The target is a cyclase from a Chloroflexota bacterium.

Target sequence: MVKVIVQHRVIDYDRWLPVFTDHESVRRRHGAIGHSISREIADRNSVVIVNEFATVDGARAFSQDPSLPAAMAAGGVDGVPHVWIADDAETRTY

Starting nanobody, numbered sequentially along the chain: QVQLQESGGGLVQAGGSLRLSCAGSGRMEDLKYTAWFRQAPGKEREFVSSIANDGGSPVYRDSVKGRFTIARDNAANAVYLQMNSLKPEDTAVYYCAAGENFFTFPYWGQGTQVTVSS

Here is the predicted structure of the unmutated complex.
């Protein structure tokens, strides 16, 4: 499993969320199987998204999808995104 | 390696125009997106506009739509930002950035100052 972890600021979370949700079909087309959204405690418009992908190739293809820049602009992504693409090393529930 | 150099900044009165250039050199073939960001004093760097390196899919932040136009000249390895109807709020250092995807911009220019006086 491959994680694509994205942190970016948005102008308005309530504007951003429906745009992110509507973009799900593009993520799934590239092999995304799930996500989580977290909002920073100290800055509620700093959003951390963890996307789960089946393959590295799918994760890379998603990051190059031509609909992504327009979706991020429509969602009000305002700053420089920070991105990590990583393989799962360990997952445990306590 | 890729090197980016901005030019065309300066002082202009409100309502005026400037054209910024981002000239690229080095291994440009692998890059897919070029973007403009800006940073005003005391603020975080913010997205302004982007264009795919095939010249399609220009994107603008809401506050510059209809005033700014991004264009690419592949023969010159350059991206331009035409800024019209400038406002004091547009005062910032403008940076161009480039990368292989829209999430990451490993290459940045050193910035060009734009100052819009009222």

All structures and effects on binding described here are computed estimates that have not been tested experimentally.

## Round 1: positions 33, 102 and 103

The binder takes Tyr33 to Phe in CDR1, with Phe102 to Trp and Phe103 to Leu in CDR3. Tyr33 hydrogen-bonds to the backbone of target Gln64 and touches Pro69. Phe102 lies on target Pro69 and Met72, and Phe103 covers Val6, Phe62, Ser63, Leu68, Met72 and Val83. Modeling suggests that the binder gains affinity, and this variant becomes the template, the design on which further substitutions are made.

Trp102 rests on target Gln64, Leu68 and Pro69 and forms a backbone hydrogen bond with Ser63. Leu103 keeps part of the hydrophobic patch, while Phe33 and the backbone of binder Glu100 meet target Gln64. The loop may be better seated, though no substitution can be credited alone.

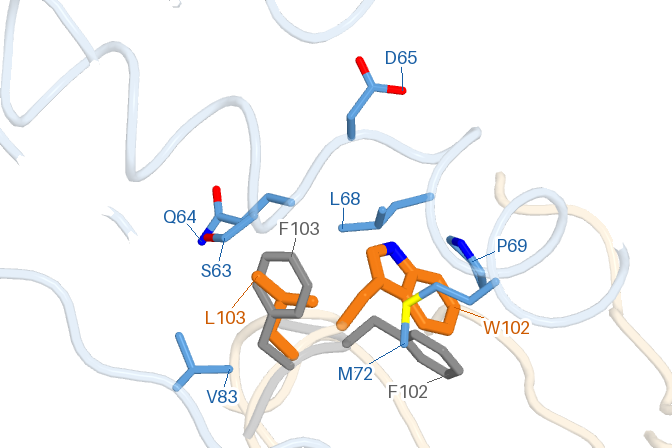
Phe103 to Leu and Phe102 to Trp near Ser63, Leu68 and Pro69, with old side chains gray, new ones orange and target residues blue. In every panel, a dashed line is a polar contact in that particular model; some don't hold up in repeat predictions, and the text doesn't count them.

## Round 2: positions 101 to 103

The substitutions are Asn101 to Leu, Trp102 to Ile and Leu103 to Phe. Asn101 touches target Ser63, and the other two cover the patch around Leu68. The predicted result is a major setback. No reliable complex emerges. Phe103 was accommodated in the starting design, so suspicion falls more on the other two changes.

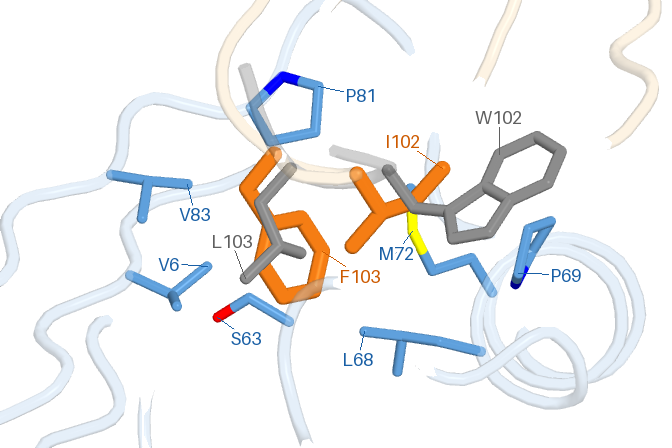
Trp102 to Ile and Leu103 to Phe near target Leu68, Pro69 and Val83.

## Round 3: position 103

Leu103 to Asn replaces a side chain that sits against target Ser63, Leu68, Met72 and Val83. In this model, the binder appears worse at binding, and its placement becomes uncertain. A polar amide probably pays to shed water on this mostly hydrophobic surface and gets little back.

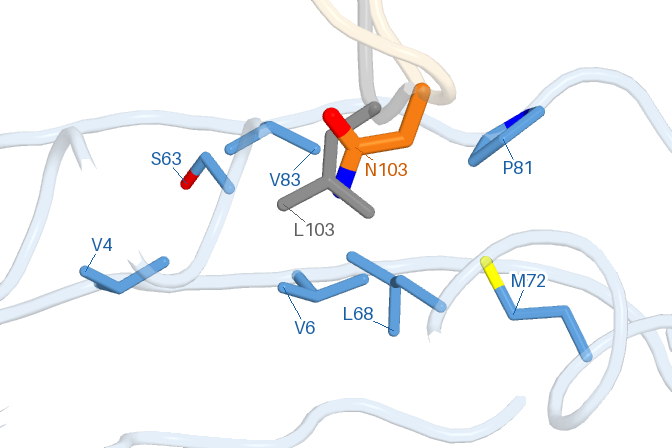
Leu103 to Asn near target Leu68, Met72 and Val83.

## Round 4: positions 59, 100 and 102

Val59 to Met in CDR2 joins Glu100 to His and Trp102 to Leu. Val59 touches target Pro69 and Ala70, Glu100 bonds to Gln64 through its backbone, and Trp102 spans Ser63 to Pro69. Binding is expected to fall far below the template's. The model cannot settle on a binding mode. Losing the ring at 102 is a plausible cause, but it is not isolated.

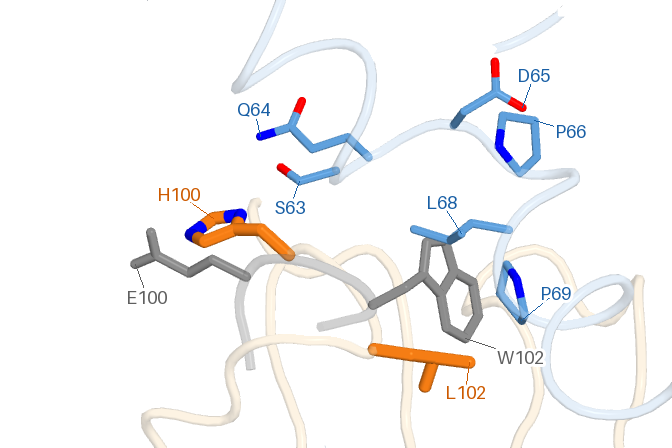
Trp102 to Leu and Glu100 to His near target Gln64 and Pro69.

## Round 5: positions 101, 102 and 104

This variant combines Asn101 to Gly, Trp102 to Asn and Thr104 to Trp. The original residues touch target Ser63, the Gln64 to Pro69 stretch and Val83, respectively. It shows a large loss in predicted affinity. Again there is no dependable structure; added flexibility, the missing ring and new bulk could each contribute.

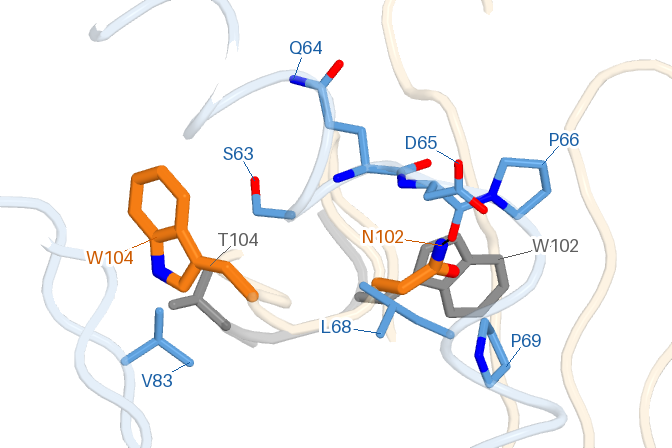
Trp102 to Asn and Thr104 to Trp near target Pro69 and Val83.

## Round 6: position 104

Thr104 to Arg changes a CDR3 residue that leans on target Val83. Modeling suggests a gain in affinity, and Arg104 enters the template. The arginine has no persistent partner here, although binder framework residue Arg45 now reaches target Val80. These contacts do not clearly explain the gain.

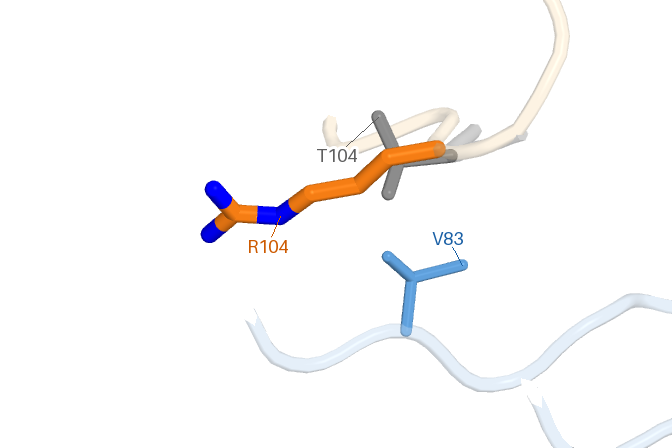
Thr104 to Arg beside target Val83.

## Round 7: positions 100 and 101

Glu100 to Asp and Asn101 to Asp alter the residues facing target Gln64 and Ser63. The predicted effect is neutral, and the template stands. Both contacts survive, as one might expect for a backbone bond and a swap of similar shape. Binder Arg104 picks up target Val83, while Arg45 leaves Val80.

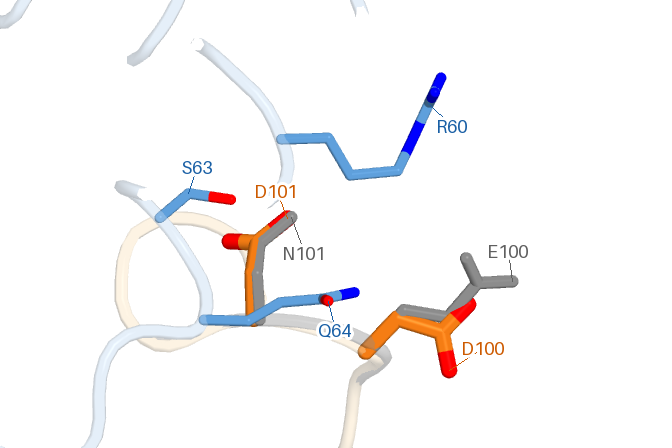
Asn101 to Asp and Glu100 to Asp near target Ser63 and Gln64.

## Round 8: positions 33, 50 and 101

The substitutions are Phe33 to Ile, Ser50 to Ile in CDR2, and Asn101 to Glu. Phe33 rests on target Gln64, Ser50 grazes Pro69, and Asn101 touches Ser63. In this model, binding appears no better or worse, so none is kept.

Binder Ile50 and Phe47 reach target Met72, Trp102 adds packing on Asp65 and Pro66, and Glu101 stays on Ser63. However, Ile33 leaves the interface and Leu103 slips off target Ser63 and Leu68. The gains and losses may cancel.

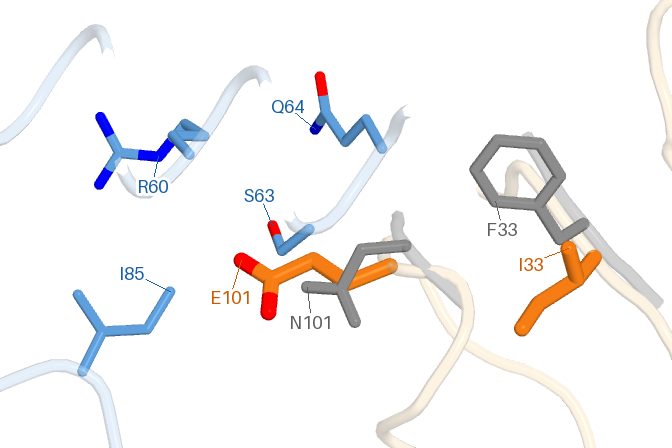
Asn101 to Glu and Phe33 to Ile near target Ser63 and Gln64.

## Round 9: positions 101 to 103

Asn101 to Ser, Trp102 to Phe and Leu103 to Tyr rework the segment covering target Ser63, Leu68 and their neighbors. Binding is expected to decrease relative to the template.

Ser101 still touches target Ser63. Phe102 keeps the backbone bond and meets Pro69 and Met72, but gives up Gln64, Asp65 and Leu68. Tyr103 reaches target Val6 and Phe62 and loses Met72. This resembles the starting arrangement, suggesting that a large ring at 103 may hinder the seating of 102.

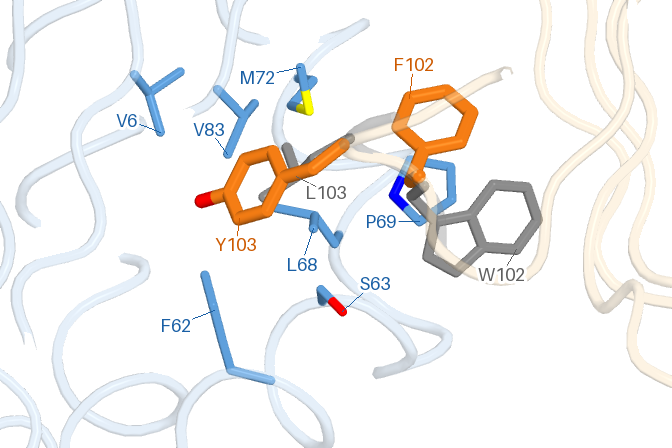
Leu103 to Tyr and Trp102 to Phe near target Phe62, Leu68 and Pro69.

## Round 10: positions 33 and 59

Phe33 to Gln and Val59 to Ser replace hydrophobic residues lying on target Gln64 and on Pro69 and Ala70, respectively. The variant shows a gain in predicted affinity and becomes the template.

Gln33 makes no lasting contact, and Ser59 only brushes target Ala73. Elsewhere, binder Lys32, Arg104 and Phe105 settle on target Gln64, Val83 and Pro81, while Leu103 leaves Met72. The benefit may come indirectly, through a shift in fit.

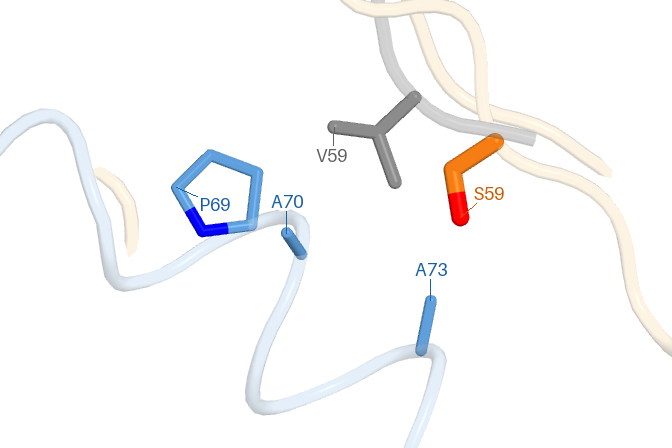
Val59 to Ser near target Pro69, Ala70 and Ala73.

## Round 11: positions 29 and 101

Glu29 to Ser changes a CDR1 residue with no regular target partner, and Asn101 to Glu changes the contact with target Ser63. Modeling suggests that the binder loses affinity. Ser29 remains uninvolved, Glu101 hydrogen-bonds to Ser63, and binder Leu103 regains target Met72. The contacts do not account for the loss.

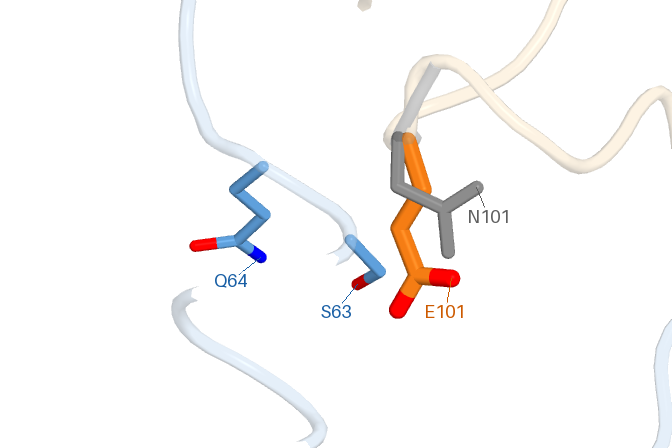
Asn101 to Glu near target Ser63 and Gln64.

## Round 12: positions 100, 104 and 105

Glu100 to Leu, Arg104 to Lys and Phe105 to Leu all fall in CDR3. Glu100 skims target Gln64, Arg104 lies on Val83, and Phe105 on Pro81. The prediction is a severe setback, with no trustworthy docking arrangement. These flanking residues may support the loop's shape, but their effects cannot be separated.

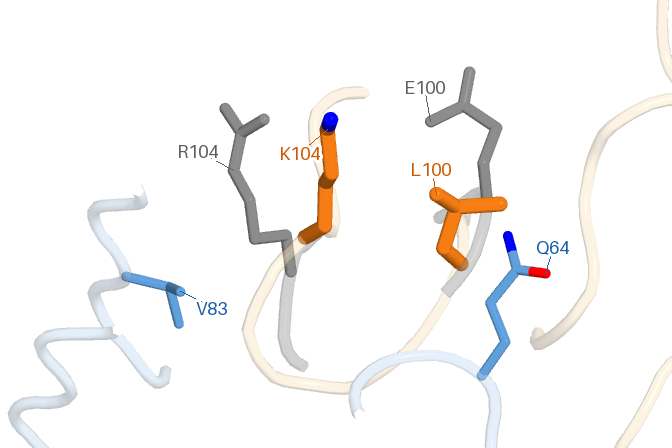
Glu100 to Leu and Arg104 to Lys near target Gln64 and Val83, with the variant laid onto the earlier design's pose.

## Round 13: positions 58, 59 and 101

Pro58 to Thr and Ser59 to Val in CDR2 accompany Asn101 to Glu. Pro58 has no consistent contact, Ser59 grazes target Ala73, and Asn101 touches Ser63. In this model, the variant appears to bind less well.

Thr58 stays clear, Val59 meets target Pro69 and Ala73, and Glu101 again hydrogen-bonds to Ser63. Glu101 has now appeared in neutral and weaker variants, hinting that its extra length brings no advantage despite that bond.

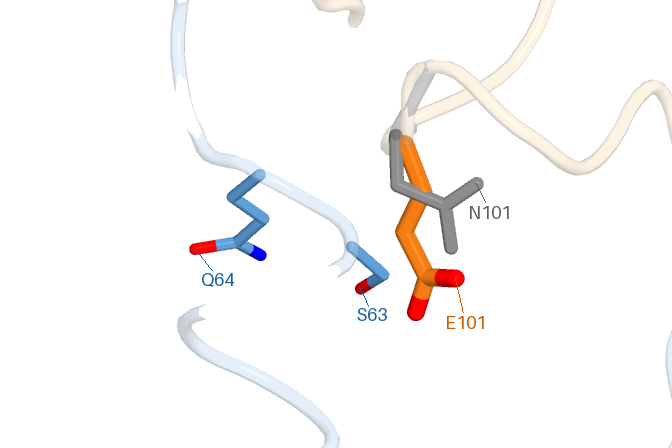
Asn101 to Glu beside target Ser63 and Gln64.

## Round 14: position 101

Asn101 to Gly removes the side chain resting on target Ser63. Binding is expected to drop sharply relative to the template. Gly101 hardly reaches Ser63 or Gln64. Binder Lys32 loses target Gln64 and Leu103 loses Val83, although Trp102 gains Pro66 and Leu103 gains Met72. Glycine probably loosens the loop as well as removing a contact.

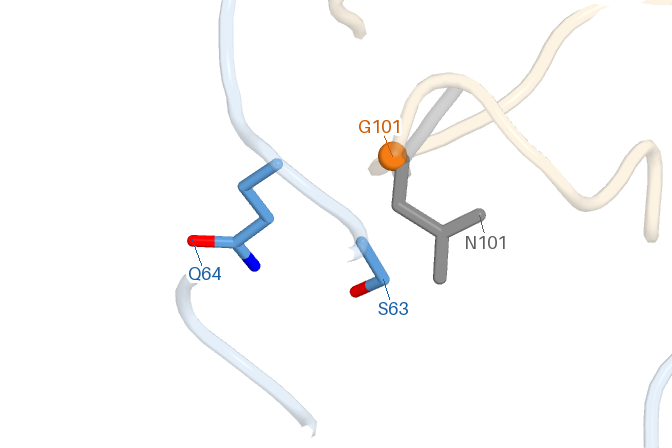
Asn101 to Gly near target Ser63 and Gln64.

## Round 15: position 59

Ser59 to Ala removes a hydroxyl from a residue only just reaching target Ala73. Predicted affinity is essentially unchanged, and Ser59 stays. Ala59 brushes target Pro69 and Ala73, and binder Arg45 leaves Val80. The hydroxyl seems to contribute little.

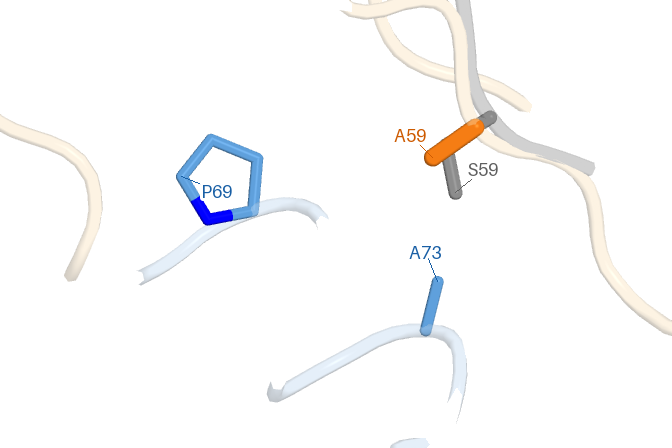
Ser59 to Ala near target Pro69 and Ala73.

## Round 16: position 101

Asn101 to Asp, at the contact with target Ser63, is now tried alone. Modeling suggests higher affinity, and Asp101 joins the template. It packs on Ser63 as before, so the contacts offer no explanation. A negative charge on an Asn-sized side chain may suit this spot. In round 7, Asp100 or the different template could have masked the benefit.

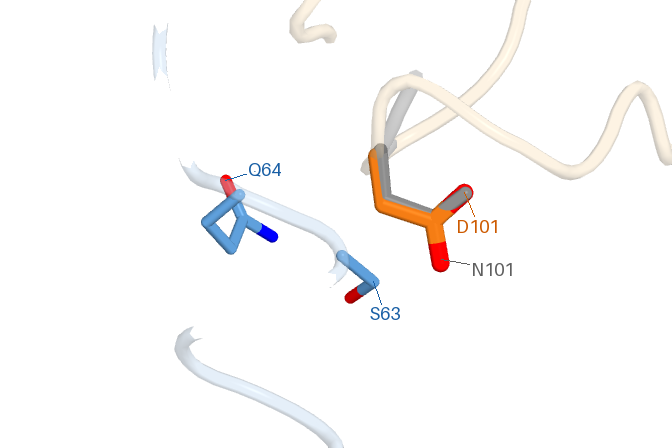
Asn101 to Asp near target Ser63 and Gln64.

## Round 17: positions 31, 59 and 102

The substitutions are Leu31 to Tyr in CDR1, Ser59 to Val and Trp102 to His. Leu31 has no stable contact and Ser59 grazes target Ala73. Trp102 bonds to the backbone of target Ser63, Gln64 and Asp65 and covers Leu68 and Pro69. The predicted result is an improvement, and all three are kept.

His102 preserves the packing and the Ser63 bond, though not the other hydrogen bonds. Val59 covers target Pro69, Ala70 and Ala73, binder Asp54 reaches target Pro66, and Tyr31 makes no steady contact. A smaller ring may let CDR2 approach more closely, but no change is isolated.

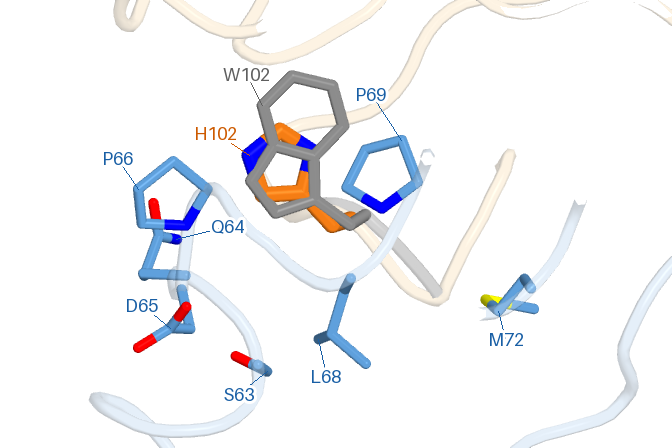
Trp102 to His near target Ser63, Gln64, Asp65, Leu68 and Pro69.

## The resulting design

The round 17 variant is the best overall, with a confidently modeled interface and far better predicted binding than the start. It carries Tyr31, Gln33, Asp101, His102, Leu103 and Arg104.

Final sequence: QVQLQESGGGLVQAGGSLRLSCAGSGRMEDYKQTAWFRQAPGKEREFVSSIANDGGSPVYRDSVKGRFTIARDNAANAVYLQMNSLKPEDTAVYYCAAGEDHLRFPYWGQGTQVTVSS

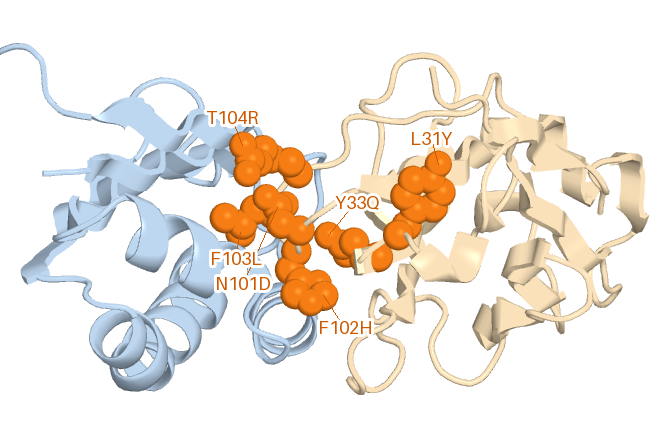
The final complex, with the target pale blue, the binder pale orange and side chains that differ from the start as orange spheres.

## What the target wants

The predictions favor a CDR3 seated on target Ser63 to Pro69 and the strand around Val83. Binder position 101 prefers a short polar side chain, best of all Asp. Position 102 suits an aromatic ring, His or Trp, with its backbone bonded to target Ser63. Position 103 favors hydrophobic Leu against target Leu68 and Val83, and Arg104 and Phe105 extend the contact to target Ile85 and Pro81. Position 59 accepts small residues, with Val covering more of the target helix, and position 33 needs no ring.

The framework contacts, never directly varied, are present in both the first and final models. Binder Phe37 and Trp108 pack on target Val80, Phe47 and Arg61 hold Asp78 through a backbone bond and a salt bridge, and Asp62 pairs with target Arg15.

The predictions argue most clearly against Gly at 101 and Asn at 103. With less certainty, because other substitutions came with them, they also disfavor Glu at 101, nonaromatic residues at 102, Tyr at 103, and changing 100, 104 and 105 together.